Engineer: The target is a YlbF family regulator, with this sequence: MNVMELAAELGKMIKADPRIEELNRARAAYEADKELQAAVNEYNAQSEALNQEYRKDTPDQEFLKLIEERIHALYKQISMNVNMVALNAAQDAVNSFMNEVNGEITYQITGERPCTHDCSTCSGCEH

The starting nanobody, numbered sequentially like the target, is: QVQLQESGGGLVQAGGSLRLSCAASGNIDYPHIMGWYRQAPGKEREFVAAINFLGGTDYADSVKGRFTISRDNAKNTVYLQMNSLKPEDTAVYYCASLSPDYWGQGTQVTVSS

Analyst: All structures and binding outcomes here come from computer predictions, not measurements.

Engineer: Is Y30I/L98E tolerated without loss of affinity?

Analyst: No, predicted affinity drops sharply. In the parent, our best design so far, CDR1's Y30 lies against target H72 and Y75, while CDR3's L98 touches target Y54 and forms a backbone hydrogen bond with it. The mutant has no reliable placement. Losing a ring or putting charge beside Y54 could be responsible.

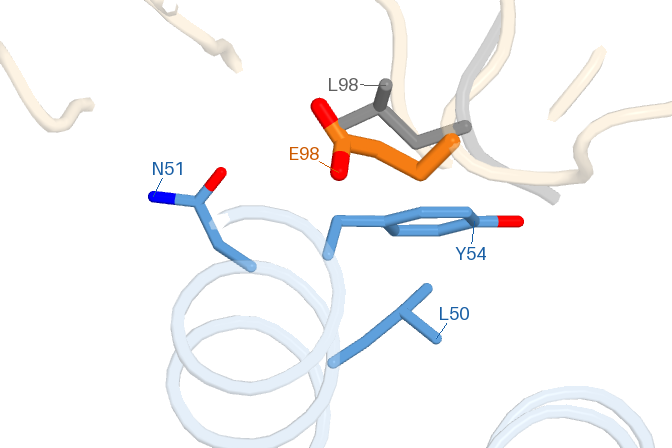
L98E near target L50, N51 and Y54, with the old side chain gray, the new one orange and target residues blue. Dashes in these pictures mark polar contacts in a single prediction; the text goes by what most predictions agree on, which may be fewer bonds.

Engineer: Does I33V/L54K bind more or less avidly than the parent?

Analyst: Far less avidly, by prediction, with no dependable pose. Binder I33 normally meets target S47 and L50, and CDR2's L54 nestles among target V40, Y43 and I78. Valine shortens the reach, and lysine probably suits that greasy patch poorly.

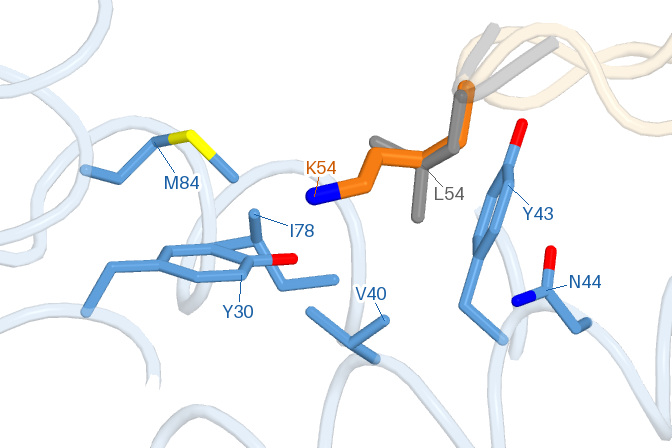
L54K laid onto the parent's pose, near target V40, Y43 and I78.

Engineer: Verdict on D29S/L98S?

Analyst: Detrimental in the prediction, and the binding mode becomes uncertain. Binder D29 has no steady contact in this parent, whereas L98 rests against target Y54. Serine offers that ring little hydrophobic surface, though the two mutations cannot be separated.

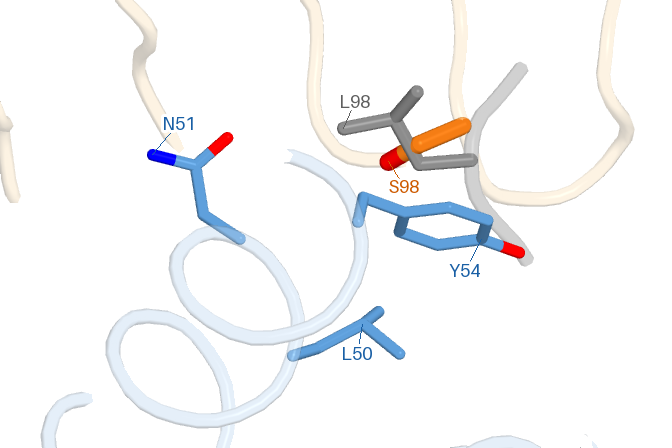
L98S beside target L50, N51 and Y54.

Engineer: Tell me if I33A/N52Q compromises binding.

Analyst: Yes, predicted binding is severely compromised, leaving no trustworthy pose. CDR2's N52 sits against target Y43 and S47 and hydrogen-bonds to N44 and S47. Glutamine's extra carbon may misplace the amide, while alanine removes most of the bulk that binder I33 presents to target L50.

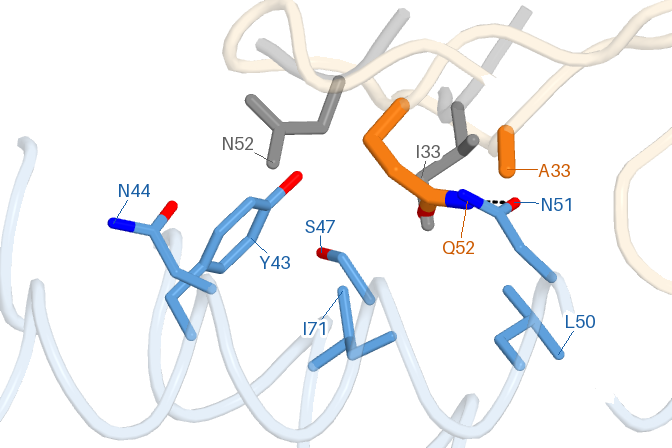
I33A/N52Q near target Y43, N44, S47 and L50.

Engineer: What does N52F/D58M do to the strength of the complex?

Analyst: It greatly weakens the modelled complex, and no clear arrangement emerges. Phenylalanine cannot reproduce binder N52's side-chain hydrogen bonds, and neutral methionine cannot replace the salt bridge from CDR2's D58 to target R55.

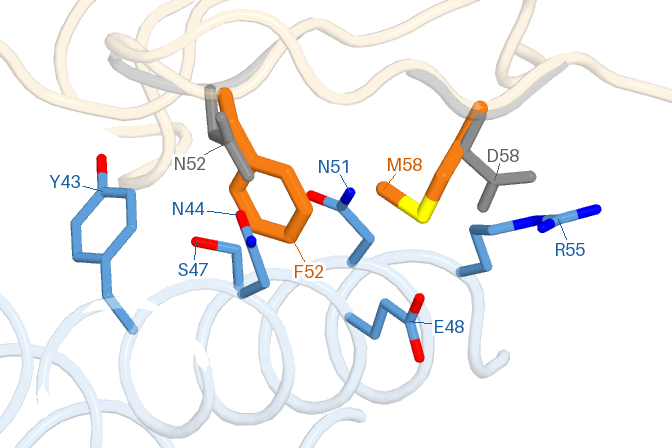
N52F/D58M laid onto the parent's pose, near target N44, S47 and R55.

Engineer: Can the binder take N52S/L54N without losing affinity?

Analyst: No, the computed loss is large and the docking unreliable. Serine can hydrogen-bond but may be too short to bridge target N44 and S47. Asparagine at binder position 54 is about leucine's size, but brings a polar amide to the patch around target V40 and I78.

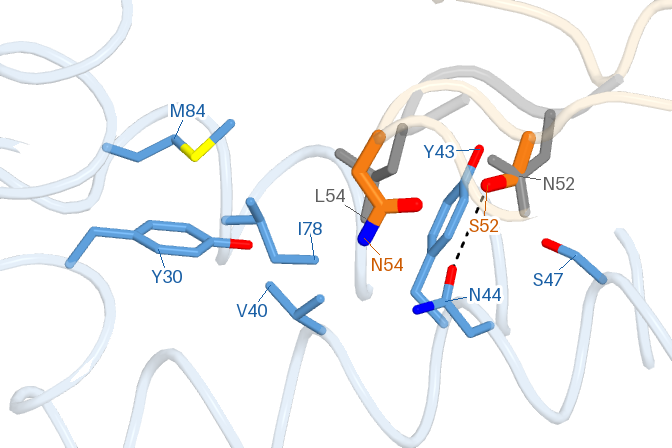
N52S/L54N near target V40, Y43, N44, S47 and I78.

Engineer: Is D29V/Y30L a more or less avid binder than the parent?

Analyst: It is predicted to be much less avid, without a convincing pose. Binder Y30 gives up the ring that meets target H72 and Y75. Binder D29 has no steady contact to lose, but a branched valine might disturb the loop.

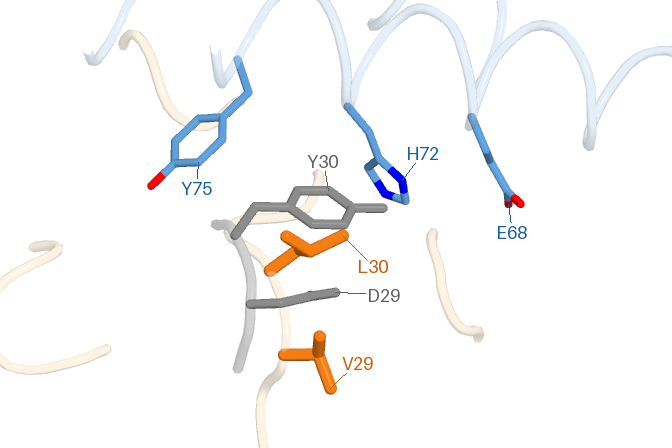
D29V/Y30L near target E68, H72 and Y75.

Engineer: Your verdict on G56N/L98I?

Analyst: Beneficial, the prediction says, so this becomes the parent. Binder G56 has no steady contact, whereas its asparagine replacement reaches target N44. Binder I98 keeps the contact with target Y54 and adds L50, apparently fitting that hydrophobic surface well. Either mutation could supply the gain.

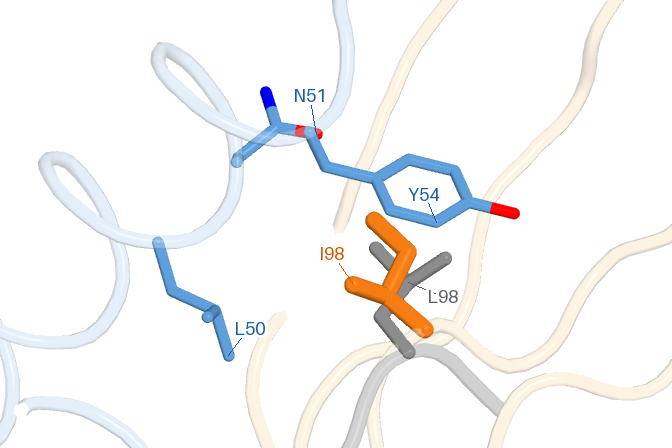
L98I beside target L50, N51 and Y54.

Engineer: Does N52L/I98L compromise binding?

Analyst: Yes, heavily in the model, which finds no settled pose. Restoring binder L98 may cost the contact with target L50, but the starting design docks with that leucine. I therefore suspect N52L, which roughly preserves size while removing the amide that bonds to target N44 and S47.

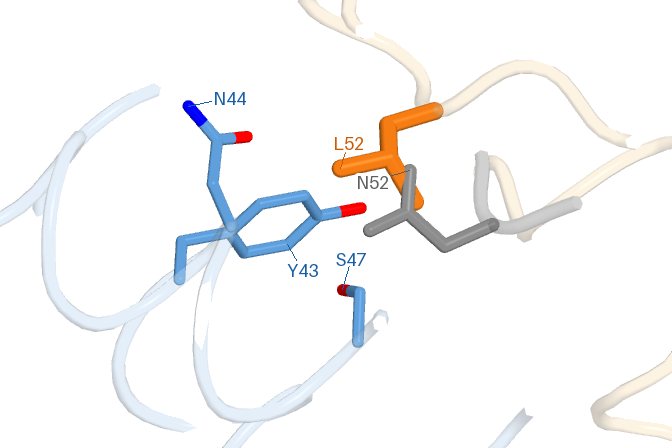
N52L beside target Y43, N44 and S47.

Engineer: How does Y30H/D58G affect the strength of the complex?

Analyst: Nothing notable is predicted, and the parent stays. Histidine only grazes target H72, where binder Y30 engages both H72 and Y75. Glycine forfeits binder D58's salt bridge to target R55 and its hydrogen bond to N51. These contacts appear dispensable in this combination.

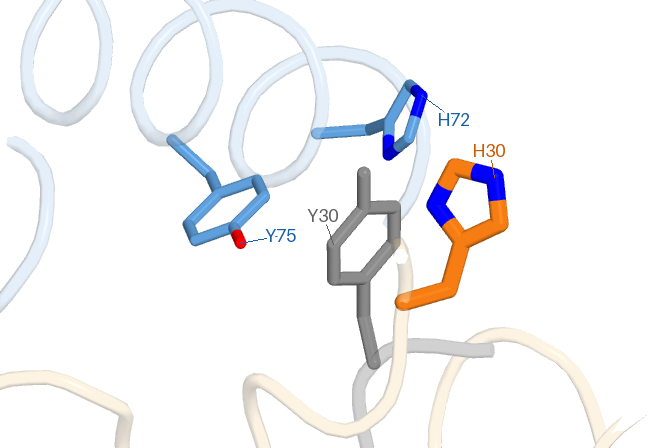
Y30H near target H72 and Y75.

Engineer: Is H32K/D101Y tolerated without loss of affinity?

Analyst: Yes, predicted affinity is about unchanged, so we keep the parent. Neither histidine nor lysine at binder position 32 makes a steady contact here. CDR3's D101 touches and hydrogen-bonds to target Y54; tyrosine keeps the contact without the bond, perhaps an even trade.

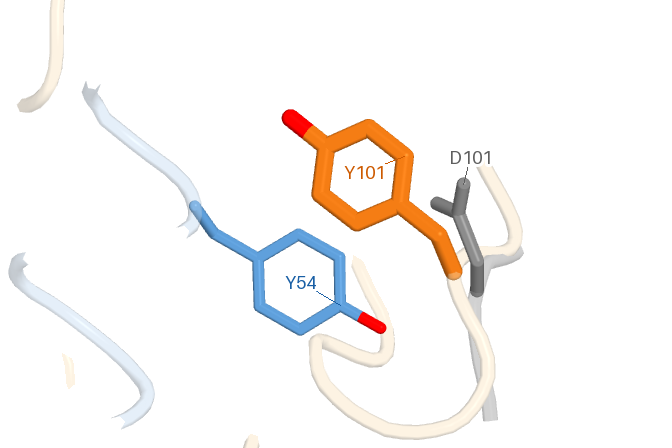
D101Y beside target Y54.

Engineer: Does Y30R/F53W bind more or less avidly?

Analyst: More avidly in the prediction, making it the new parent. CDR2's F53 leans on target Y75, while the larger tryptophan spans Y43, Y75, I78 and S79. Binder R30 retains contact with target Y75 but loses H72. The broader ring coverage is a plausible explanation, although neither mutation appears alone.

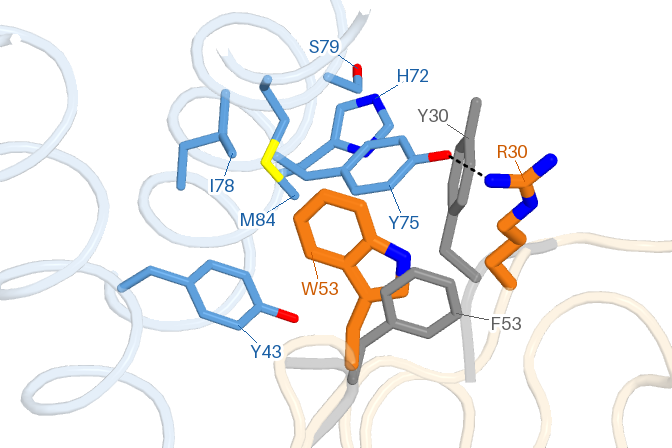
Y30R/F53W near target Y43, H72, Y75, I78 and S79.

Engineer: Verdict on H32W/W53K?

Analyst: Strongly detrimental, as computed, with no credible placement. In this parent, binder H32 now hydrogen-bonds to target Y43 and lies against I71 and Y75, so tryptophan may crowd it. Lysine also replaces binder W53's broad ring with a flexible, charged chain on a largely hydrophobic surface.

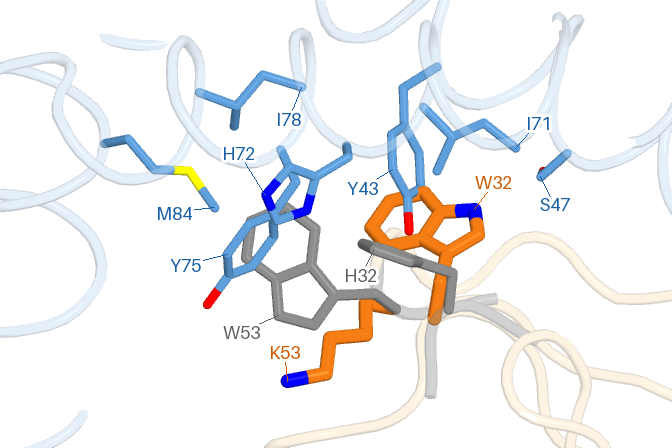
H32W/W53K laid onto the parent's pose, near target Y43, I71, Y75 and I78.

Engineer: Tell me whether P31T/L54M compromises binding.

Analyst: It doesn't; it strengthens predicted binding and becomes the parent. Binder M54 keeps leucine's contacts with target V40 and Y43 and exchanges I78 for M84, staying hydrophobic. Neither proline nor threonine at binder position 31 makes a steady contact here.

Elsewhere, binder D29 gains a salt bridge to target K76 and both touches and hydrogen-bonds to Y75, while binder I33 and D101 lose their packing against target L50 and Y54, respectively. Removing proline may let CDR1 resettle, but the credit belongs to the pair.

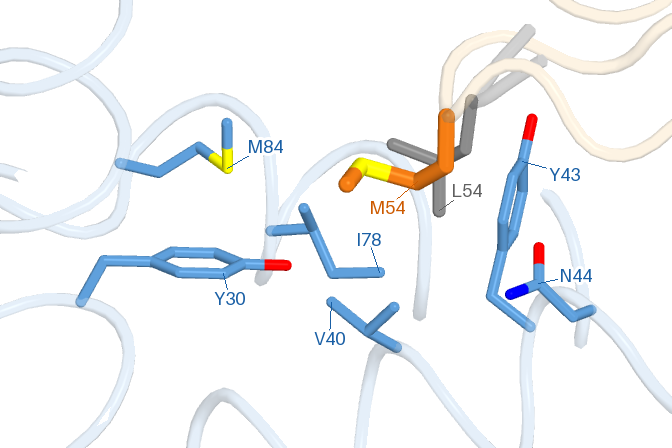
L54M near target V40, Y43, I78 and M84.

Engineer: What does D29N/D58A do to the complex's strength?

Analyst: It weakens it greatly in the prediction, and the pose becomes unreliable. Both mutations remove a charge: binder D29 pairs with target K76, and binder D58 with target R55. An earlier parent tolerates losing D58 alongside Y30H, so D29 may matter more, or losing both bridges may be too much.

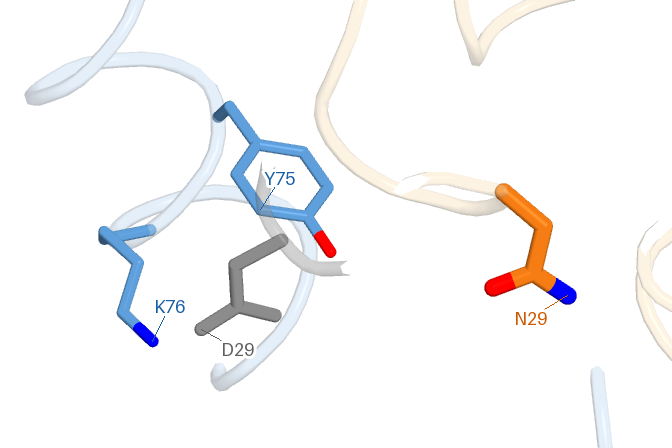
D29N laid onto the parent's pose, near target Y75 and K76.

Engineer: Is affinity preserved with D29V/D101S?

Analyst: No, expected affinity falls steeply, with no well-defined docking. Valine can provide neither binder D29's salt bridge to target K76 nor a side-chain hydrogen bond to Y75. Binder D101 has no steady contact now, which points toward position 29, though an indirect effect on CDR3 remains possible.

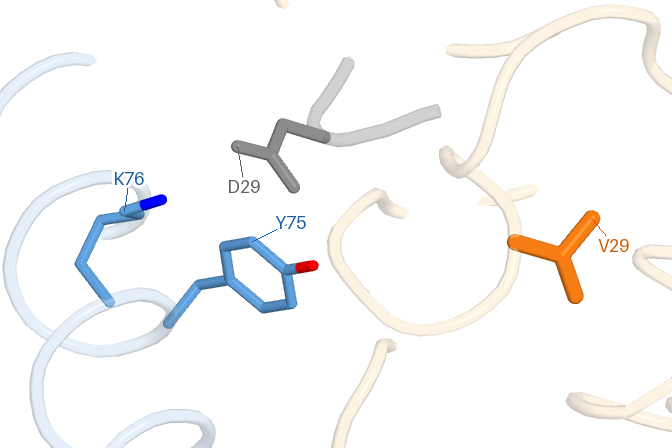
D29V laid onto the parent's pose, near target Y75 and K76.

Engineer: Would D29R/R30G bind more or less avidly than the parent?

Analyst: Less avidly, according to the model. Binder R29 touches target H72 but loses aspartate's links to Y75 and K76, whose positive charge it now shares. Glycine removes binder R30's faint contact with target H72.

The interface also shifts. Binder H32 and W53 lose backbone hydrogen bonds to target Y43, and binder I33 moves from target I71 to L50. New hydrogen bonds from binder D58 to target N51 and binder D101 to target Y54 apparently cannot compensate.

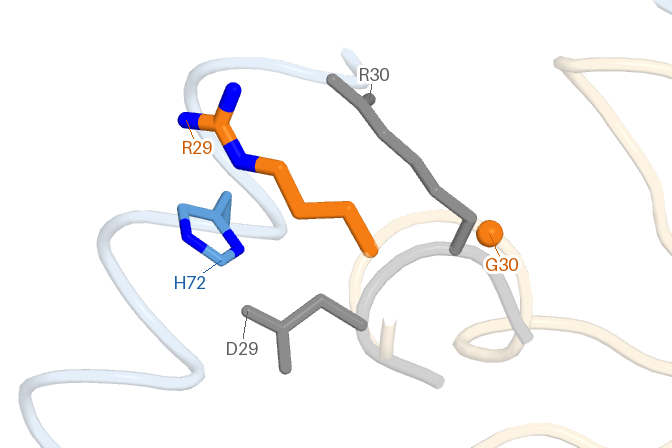
D29R/R30G near target H72, with the old binder laid onto the new pose.

Engineer: Which design comes out best overall?

Analyst: The one carrying Y30R/P31T/F53W/L54M/G56N/L98I. It has a confidently modelled interface and is predicted to bind far better than the start. Its sequence is: QVQLQESGGGLVQAGGSLRLSCAASGNIDRTHIMGWYRQAPGKEREFVAAINWMGNTDYADSVKGRFTISRDNAKNTVYLQMNSLKPEDTAVYYCASISPDYWGQGTQVTVSS

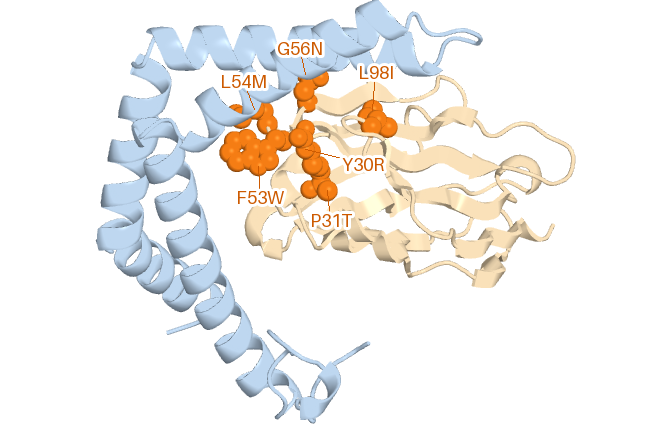
The whole final complex, target pale blue and binder pale orange, with side chains that differ from the start as orange spheres.

Engineer: What does this target want from a binder?

Analyst: The predictions favor hydrophobic coverage of its helices, supported by well-placed polar groups. In CDR2, that means a broad aromatic at 53 across target Y43, Y75, I78, S79 and M84, and a flexible hydrophobe such as methionine at 54 against target V40, Y43 and M84. Binder N52 supplies hydrogen bonds to target N44 and S47, with binder N56 also touching N44.

In CDR1, they favor an acid at 29 facing target K76 and Y75, histidine at 32 bonding to target Y43, and isoleucine at 33 against target I71. In CDR3, isoleucine at 98 suits target Y54. Framework F47 and CDR2's D58 meet target R55, although that salt bridge appears less essential. Binder position 30 accommodates tyrosine, histidine or arginine.

The predictions disfavor replacing binder N52, shrinking I33, removing D29's charge once it engages the target, or putting lysine at 53 and polar or charged side chains at 54 or 98. Every mutant changes two positions, so these single-position preferences remain inferences.